CowN from Magnetospirillum is a small protein that sustains nitrogen fixation. The site addressed here is a largely helical surface that mixes aromatic and aliphatic side chains with charged ones.

Target sequence: MADLARYTSFTSIDFEGNMGAVLRHLRRYLDDPALTNPFWQRFEQRLSQAEAAERPLADKLLLLHSHVYYMVELFEDHDDEAALAALRLLEEECF

Starting binder, a 68-residue minibinder: MSERERRRIRKEIRRILLRLYKRLARLYDEYIELQEEGASEEAIEEVEERIDEVRERIFVYRRLLRAV

A model of the two together, with the target as the first chain:
Amino acid sequence: MADLARYTSFTSIDFEGNMGAVLRHLRRYLDDPALTNPFWQRFEQRLSQAEAAERPLADKLLLLHSHVYYMVELFEDHDDEAALAALRLLEEECF
Amino acid sequence: MSERERRRIRKEIRRILLRLYKRLARLYDEYIELQEEGASEEAIEEVEERIDEVRERIFVYRRLLRAV
């Protein structure tokens, strides 16, 4: 059996991990009804549709990329340095 | 350059970035719609090219914003 783990271990970018980290931070805010609005509801609908259709990771990353500006505003309004760091890493490594 | 001038430049760059992110969101919707409709490979590739162009402009302006 070839050592397939060696080939995958050369990948330095964890696209799913980076995306998951940002989404976990975002969902903490969007679970709060006071922060719910039609804009974020549309984003969550699009994400749910992409997951249900099992769309490629790249499609979900593109969806997140189109919302970076609004995520920056949300996280800055709450002084959330951990969320901003995760978002910065996602943008630098995955976009 | 004065701090007032730097703030003005940053505001302008942020305004440009907002328009680019909005365009990217519209292109995402178009891309998904074309795929669901079974559009030609050529039509999908054209939208993908527009997406790549917007992504590259966002990349450039994000780096410029950090430098100012």

All structures and outcomes below come from computation, not from measurement of binding. Each candidate is made from, and compared with, the best design so far, termed the parent sequence. All edits are to the binder.

## Candidate 1

The edits are p.Leu18Lys/p.Leu24Asn/p.Ile32Glu/p.Arg62His. In the first helix, Leu18 rests against target Tyr69 and Tyr70, Leu24 against Leu62, His65 and Ser66, and Ile32 against Arg55. In the second, Arg62 pairs with target Glu91.

On this prediction, the edits would strengthen binding, and they are carried forward. The binder shifts: Lys18 touches target Tyr69 and Val72 and forms salt bridges with Glu73 and Glu76, Asn24 hydrogen-bonds to His65, Glu32 pairs with Arg46, and His62 contacts Glu91 and Phe95. Better polar complementarity probably helps, but no edit is isolated.

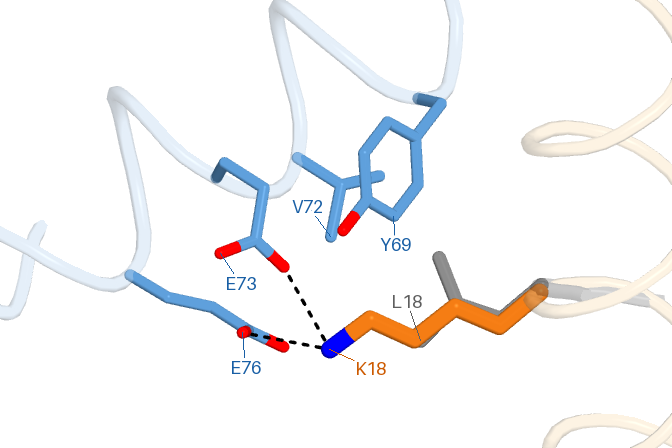
p.Leu18Lys with target Tyr69, Val72, Glu73 and Glu76; close-ups show the old side chain in gray, the new in orange and target residues in blue. Each close-up shows one of several predicted models, with close polar atoms joined by dashes; the text follows the consensus of the predictions, so the two can differ.

## Candidate 2

The edits p.Arg14Gln/p.Asp29Leu/p.Glu32Asn lie in the first helix. Arg14 pairs with target Glu92 while close to the like-charged Arg88, Asp29 hydrogen-bonds to Tyr70, and Glu32 pairs with Arg46.

According to the structural model, binding decreases sharply, and no reliable placement emerges. Removing these polar pairings together may outweigh any relief of repulsion from Arg88.

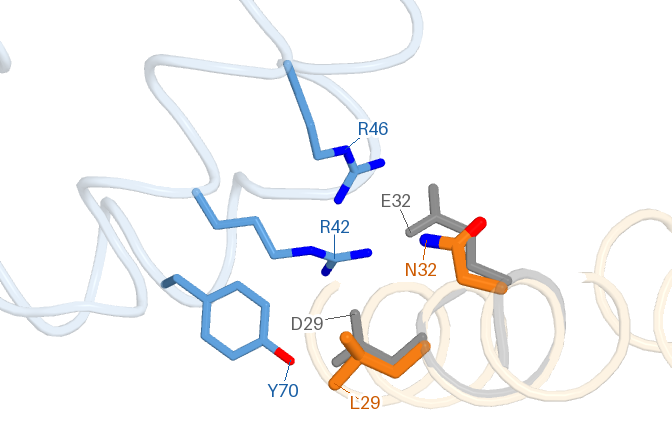
p.Glu32Asn and p.Asp29Leu with target Arg42, Arg46 and Tyr70.

## Candidate 3

The edits are p.Lys18Arg/p.Tyr21Ile/p.Ala25Gly/p.Asp29Lys. Lys18 holds its new contacts, Tyr21 lies against target His65, Val68 and Glu91, and Ala25 and Asp29 both meet Tyr70.

Predicted affinity comes out far behind the parent sequence, with the binder's position unresolved. Loss of the aromatic ring at 21 or charge reversal at 29 could contribute.

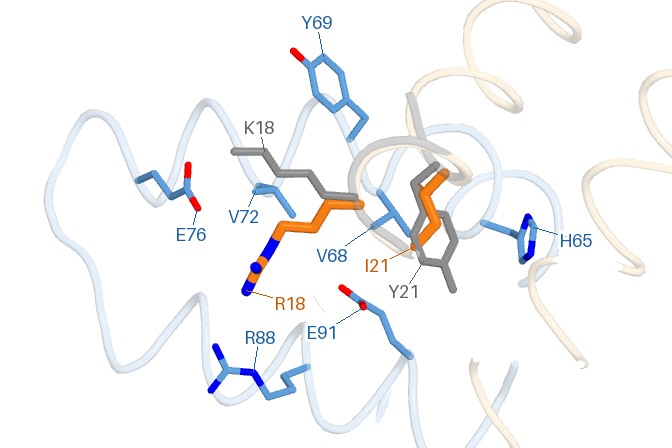
p.Tyr21Ile and p.Lys18Arg with target His65, Val68, Tyr69, Val72, Glu76, Arg88 and Glu91.

## Candidate 4

p.Tyr28Phe removes the hydroxyl from a first-helix ring that contacts target Leu62 and Ser66.

Relative to the parent sequence, predicted binding improves, and the edit is kept. Phe28 has the same neighbours, so the contacts do not explain the gain; a less polar ring may be easier to bury beside leucine.

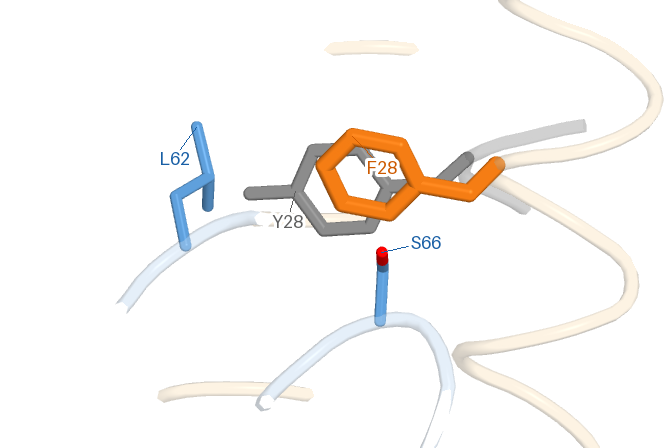
p.Tyr28Phe with target Leu62 and Ser66.

## Candidate 5

p.Glu49Arg reverses a charge in the second helix, where Glu49 has no persistent target contact.

The edit is predicted to be about neutral for binding and is not adopted. Arg49 also stays clear of the target, which probably explains the tolerance.

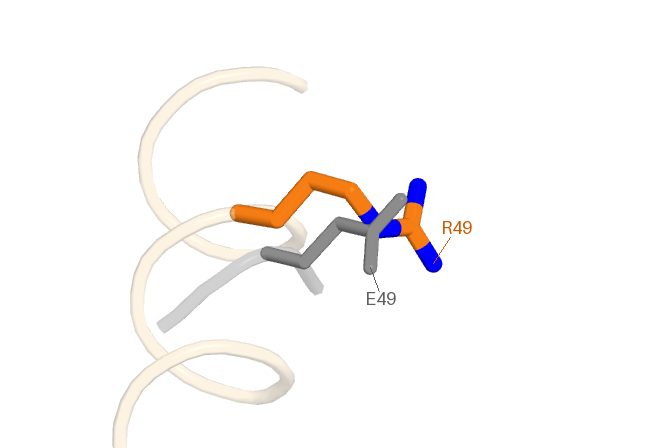
p.Glu49Arg, with no target residue near enough to draw.

## Candidate 6

The edits are p.Tyr21Asn/p.Lys22Tyr/p.Arg55Tyr/p.Arg66Lys. Tyr21 contacts target His65, Val68 and Glu91, and Lys22 lies along Tyr69. From the second helix, Arg55 touches target His65 and Arg66 hydrogen-bonds to the Glu92 backbone.

The prediction flags this candidate as probably much looser than the parent sequence, and yields no dependable complex. Tyr21 is again replaced, although disruption on both helices leaves the cause open.

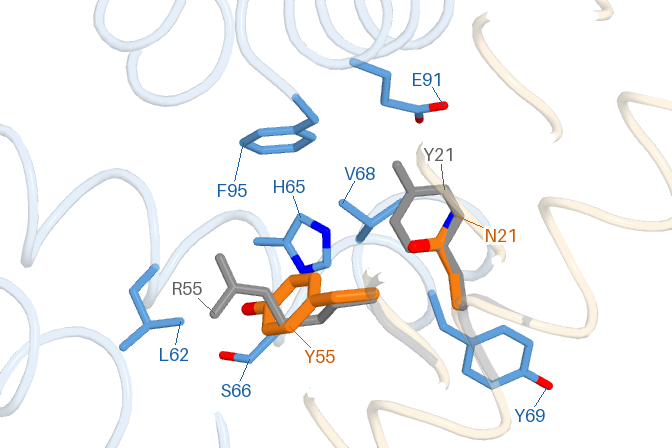
p.Tyr21Asn and p.Arg55Tyr with target Leu62, His65, Ser66, Val68, Tyr69, Glu91 and Phe95.

## Candidate 7

The edits p.Asn24Leu/p.Ala25Gly/p.Glu37Ala fall in the first helix. In this parent sequence, Asn24 only grazes target His65 and Ser66, Ala25 touches Tyr70, and Glu37 has no lasting contact.

On this prediction, binding would be much weaker, with no settled binding mode. The modest contacts at stake do not explain so large a loss.

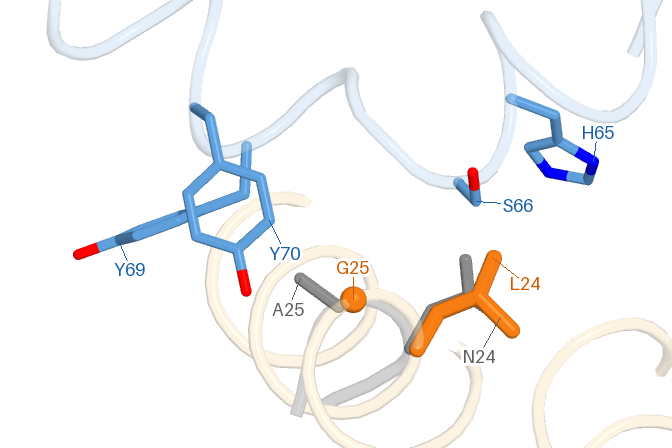
p.Asn24Leu and p.Ala25Gly with target His65, Ser66, Tyr69 and Tyr70.

## Candidate 8

p.Glu32Lys replaces an acid that forms salt bridges with target Arg42 and Arg46.

According to the structural model, this single edit greatly decreases binding, and the binder cannot be placed reliably. Lysine probably turns attraction to the arginines into repulsion. A need for negative charge here also fits the asparagine in candidate 2.

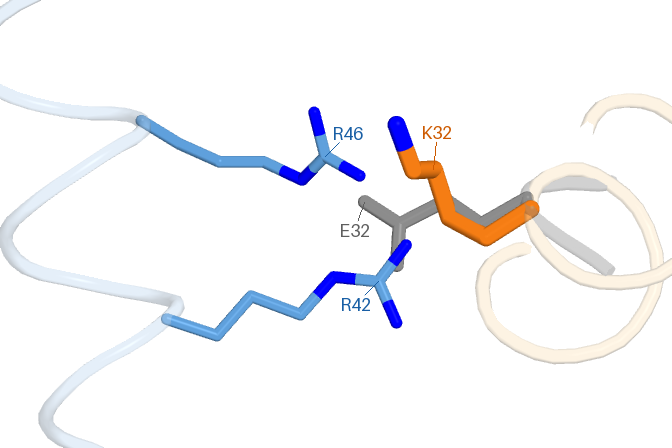
p.Glu32Lys with target Arg42 and Arg46.

## Candidate 9

p.Ala25Gly, now alone, removes the methyl group that touches target Tyr70.

Computed affinity comes out ahead of the parent sequence, and the edit is retained. The Gly25 backbone hydrogen-bonds to Tyr70, Phe28 trades target Leu62 for His67, and binder Glu36 loses its salt bridge to Arg42. Glycine usually destabilizes helices, but here may allow a closer approach. The losses in candidates 3 and 7 therefore seem to involve their other edits.

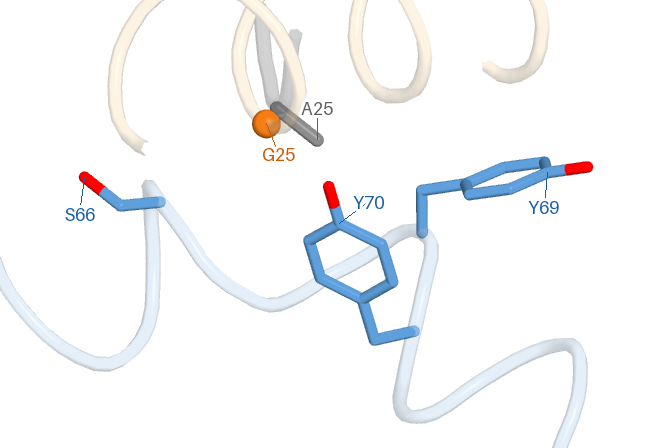
p.Ala25Gly with target Ser66, Tyr69 and Tyr70.

## Candidate 10

The edits are p.Tyr21Phe/p.Arg26Met/p.His62Thr. Tyr21 still meets target His65, Val68 and Glu91, Arg26 brushes Tyr70, and His62 contacts Glu91 and Phe95.

Relative to the parent sequence, predicted binding deteriorates severely, leaving the orientation uncertain. Phenylalanine preserves the ring at 21, so the hydroxyl near Glu91 may matter, although the other edits could be responsible.

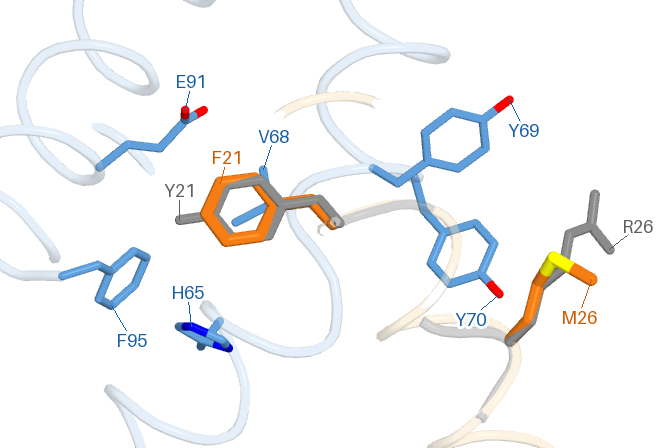
p.Tyr21Phe and p.Arg26Met with target His65, Val68, Tyr69, Tyr70, Glu91 and Phe95.

## Candidate 11

The edits are p.Arg23Glu/p.Asp29Asn/p.Glu33Asp. Of these first-helix residues, only Asp29 steadily engages the target, hydrogen-bonding to Tyr70.

The combination is predicted to benefit binding and becomes the parent sequence. Asn29 keeps the hydrogen bond, Asp33 pairs with target Arg42, and Glu23 stays out of contact. Binder Glu36 regains Arg42, the Arg26 backbone bonds to Tyr70, and Phe28 reaches Leu63. Fuller pairing of Arg42 is a plausible, unisolated cause.

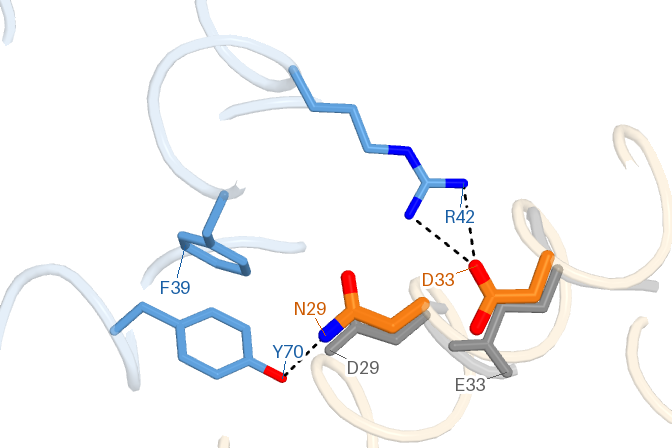
p.Asp29Asn and p.Glu33Asp with target Phe39, Arg42 and Tyr70.

## Candidate 12

p.Lys22Val shortens a side chain that lies along target Tyr69.

Binding is flagged as probably far looser in the model, which finds no trustworthy arrangement. A long, flexible lysine can drape over an aromatic ring; neither short, branched valine nor the rigid tyrosine of candidate 6 is likely to reproduce that fit.

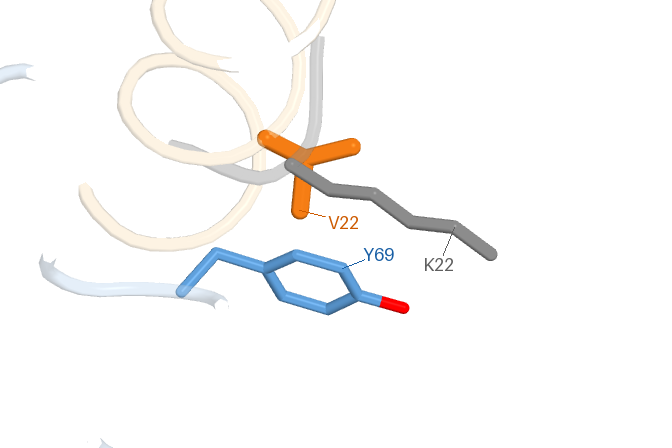
p.Lys22Val with target Tyr69.

## Candidate 13

p.Asn24Leu restores the starting residue. Asn24 now hydrogen-bonds to both the side chain and backbone of target His65.

On this prediction, the edit would weaken binding. Leu24 touches His65 and Ser66 but cannot supply those bonds, the likely cost. Binder Arg26 also loses its bond to Tyr70, while Tyr21 gains contact with Glu91.

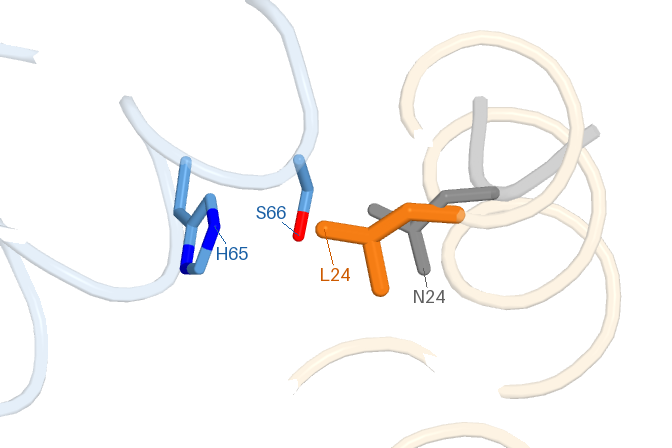
p.Asn24Leu with target His65 and Ser66.

## Candidate 14

p.Glu36Tyr replaces a first-helix acid paired with target Arg42 and Arg46.

According to the structural model, binding decreases. Tyr36 finds no steady partner, and binder Arg55 loses contact with His65. The arginines appear to prefer a carboxylate to an aromatic ring here.

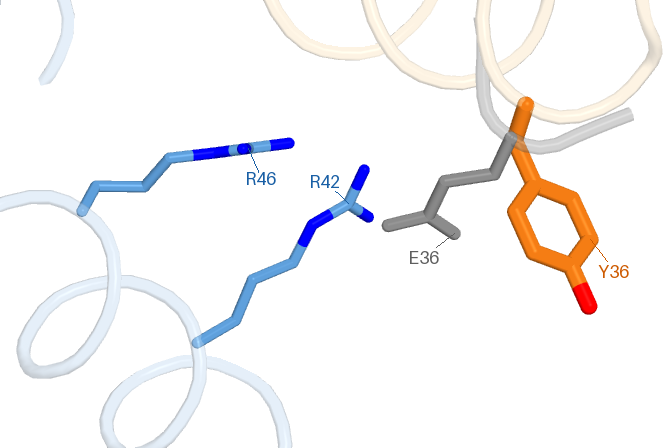
p.Glu36Tyr with target Arg42 and Arg46.

## Candidate 15

p.Asn24His substitutes a larger polar residue for the amide bonded to target His65.

Predicted affinity comes out behind the parent sequence. His24 touches His65 and Ser66 without hydrogen bonding, and binder Arg55 and Ile58 lose His65, although Tyr21 gains Glu91. Together with leucine, this suggests that asparagine's geometry matters beyond polarity alone.

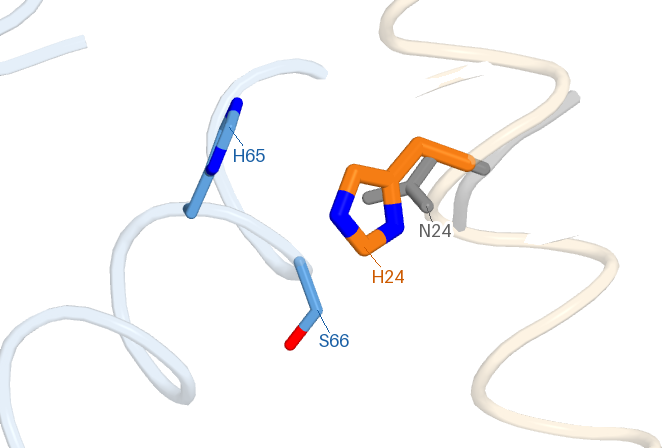
p.Asn24His with target His65 and Ser66.

## Candidate 16

The edits are p.Gln35Lys/p.His62Thr. Gln35 has no stable target contact, while His62 touches target Glu91 and Phe95.

Relative to the parent sequence, predicted binding improves, and both edits are kept. Lys35 remains out of contact, and Thr62 retains only Glu91. Binder Arg14 pairs with Glu91 and touches Arg88, Tyr21 exchanges His65 for Tyr69, and Gly25 and Asn29 lose their bonds to Tyr70. A small rearrangement may underlie the gain, but neither edit can be credited alone.

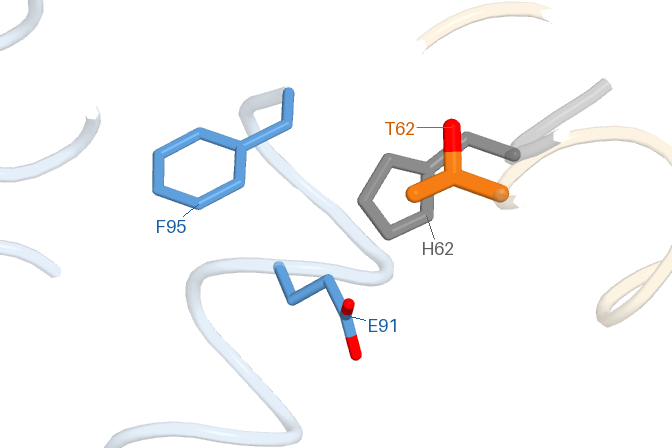
p.His62Thr with target Glu91 and Phe95.

## Final design and target preferences

Candidate 16 is the best design overall, combining the edits of candidates 1, 4, 9, 11 and 16. Its interface is modelled confidently, and its predicted binding far exceeds that of the starting binder.

Final sequence: MSERERRRIRKEIRRILKRLYKENGRLFNEYEDLKEEGASEEAIEEVEERIDEVRERIFVYTRLLRAV

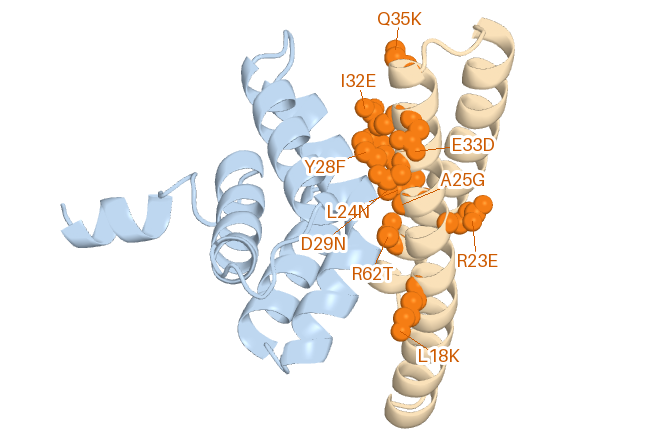
The final complex, with the target in pale blue, the binder in pale orange and side chains that differ from the start as orange spheres.

The predictions favor acids facing target Arg42 and Arg46, supplied by binder Glu32, Asp33 and Glu36, with the clearest evidence at 32 and 36. In the middle of the first helix, they favor Lys22 along target Tyr69, Asn24 bonded to His65, glycine at 25 near Tyr70, and Phe28 against Arg46, Leu63, Ser66 and His67.

Binder Tyr21, which contacts target Val68 and Tyr69 and hydrogen-bonds to Glu91, appears worth preserving, although it is never edited alone. Lys18 adds contact with Tyr69, and Arg14 pairs with Glu91. The second helix meets target His65 through Arg55 and Ile58, and the region from Glu91 to Phe95 through Thr62, Arg63 and Arg66.

The predictions disfavor positive charge at binder position 32, tyrosine in place of the acid at 36, valine at 22, and leucine or histidine at 24.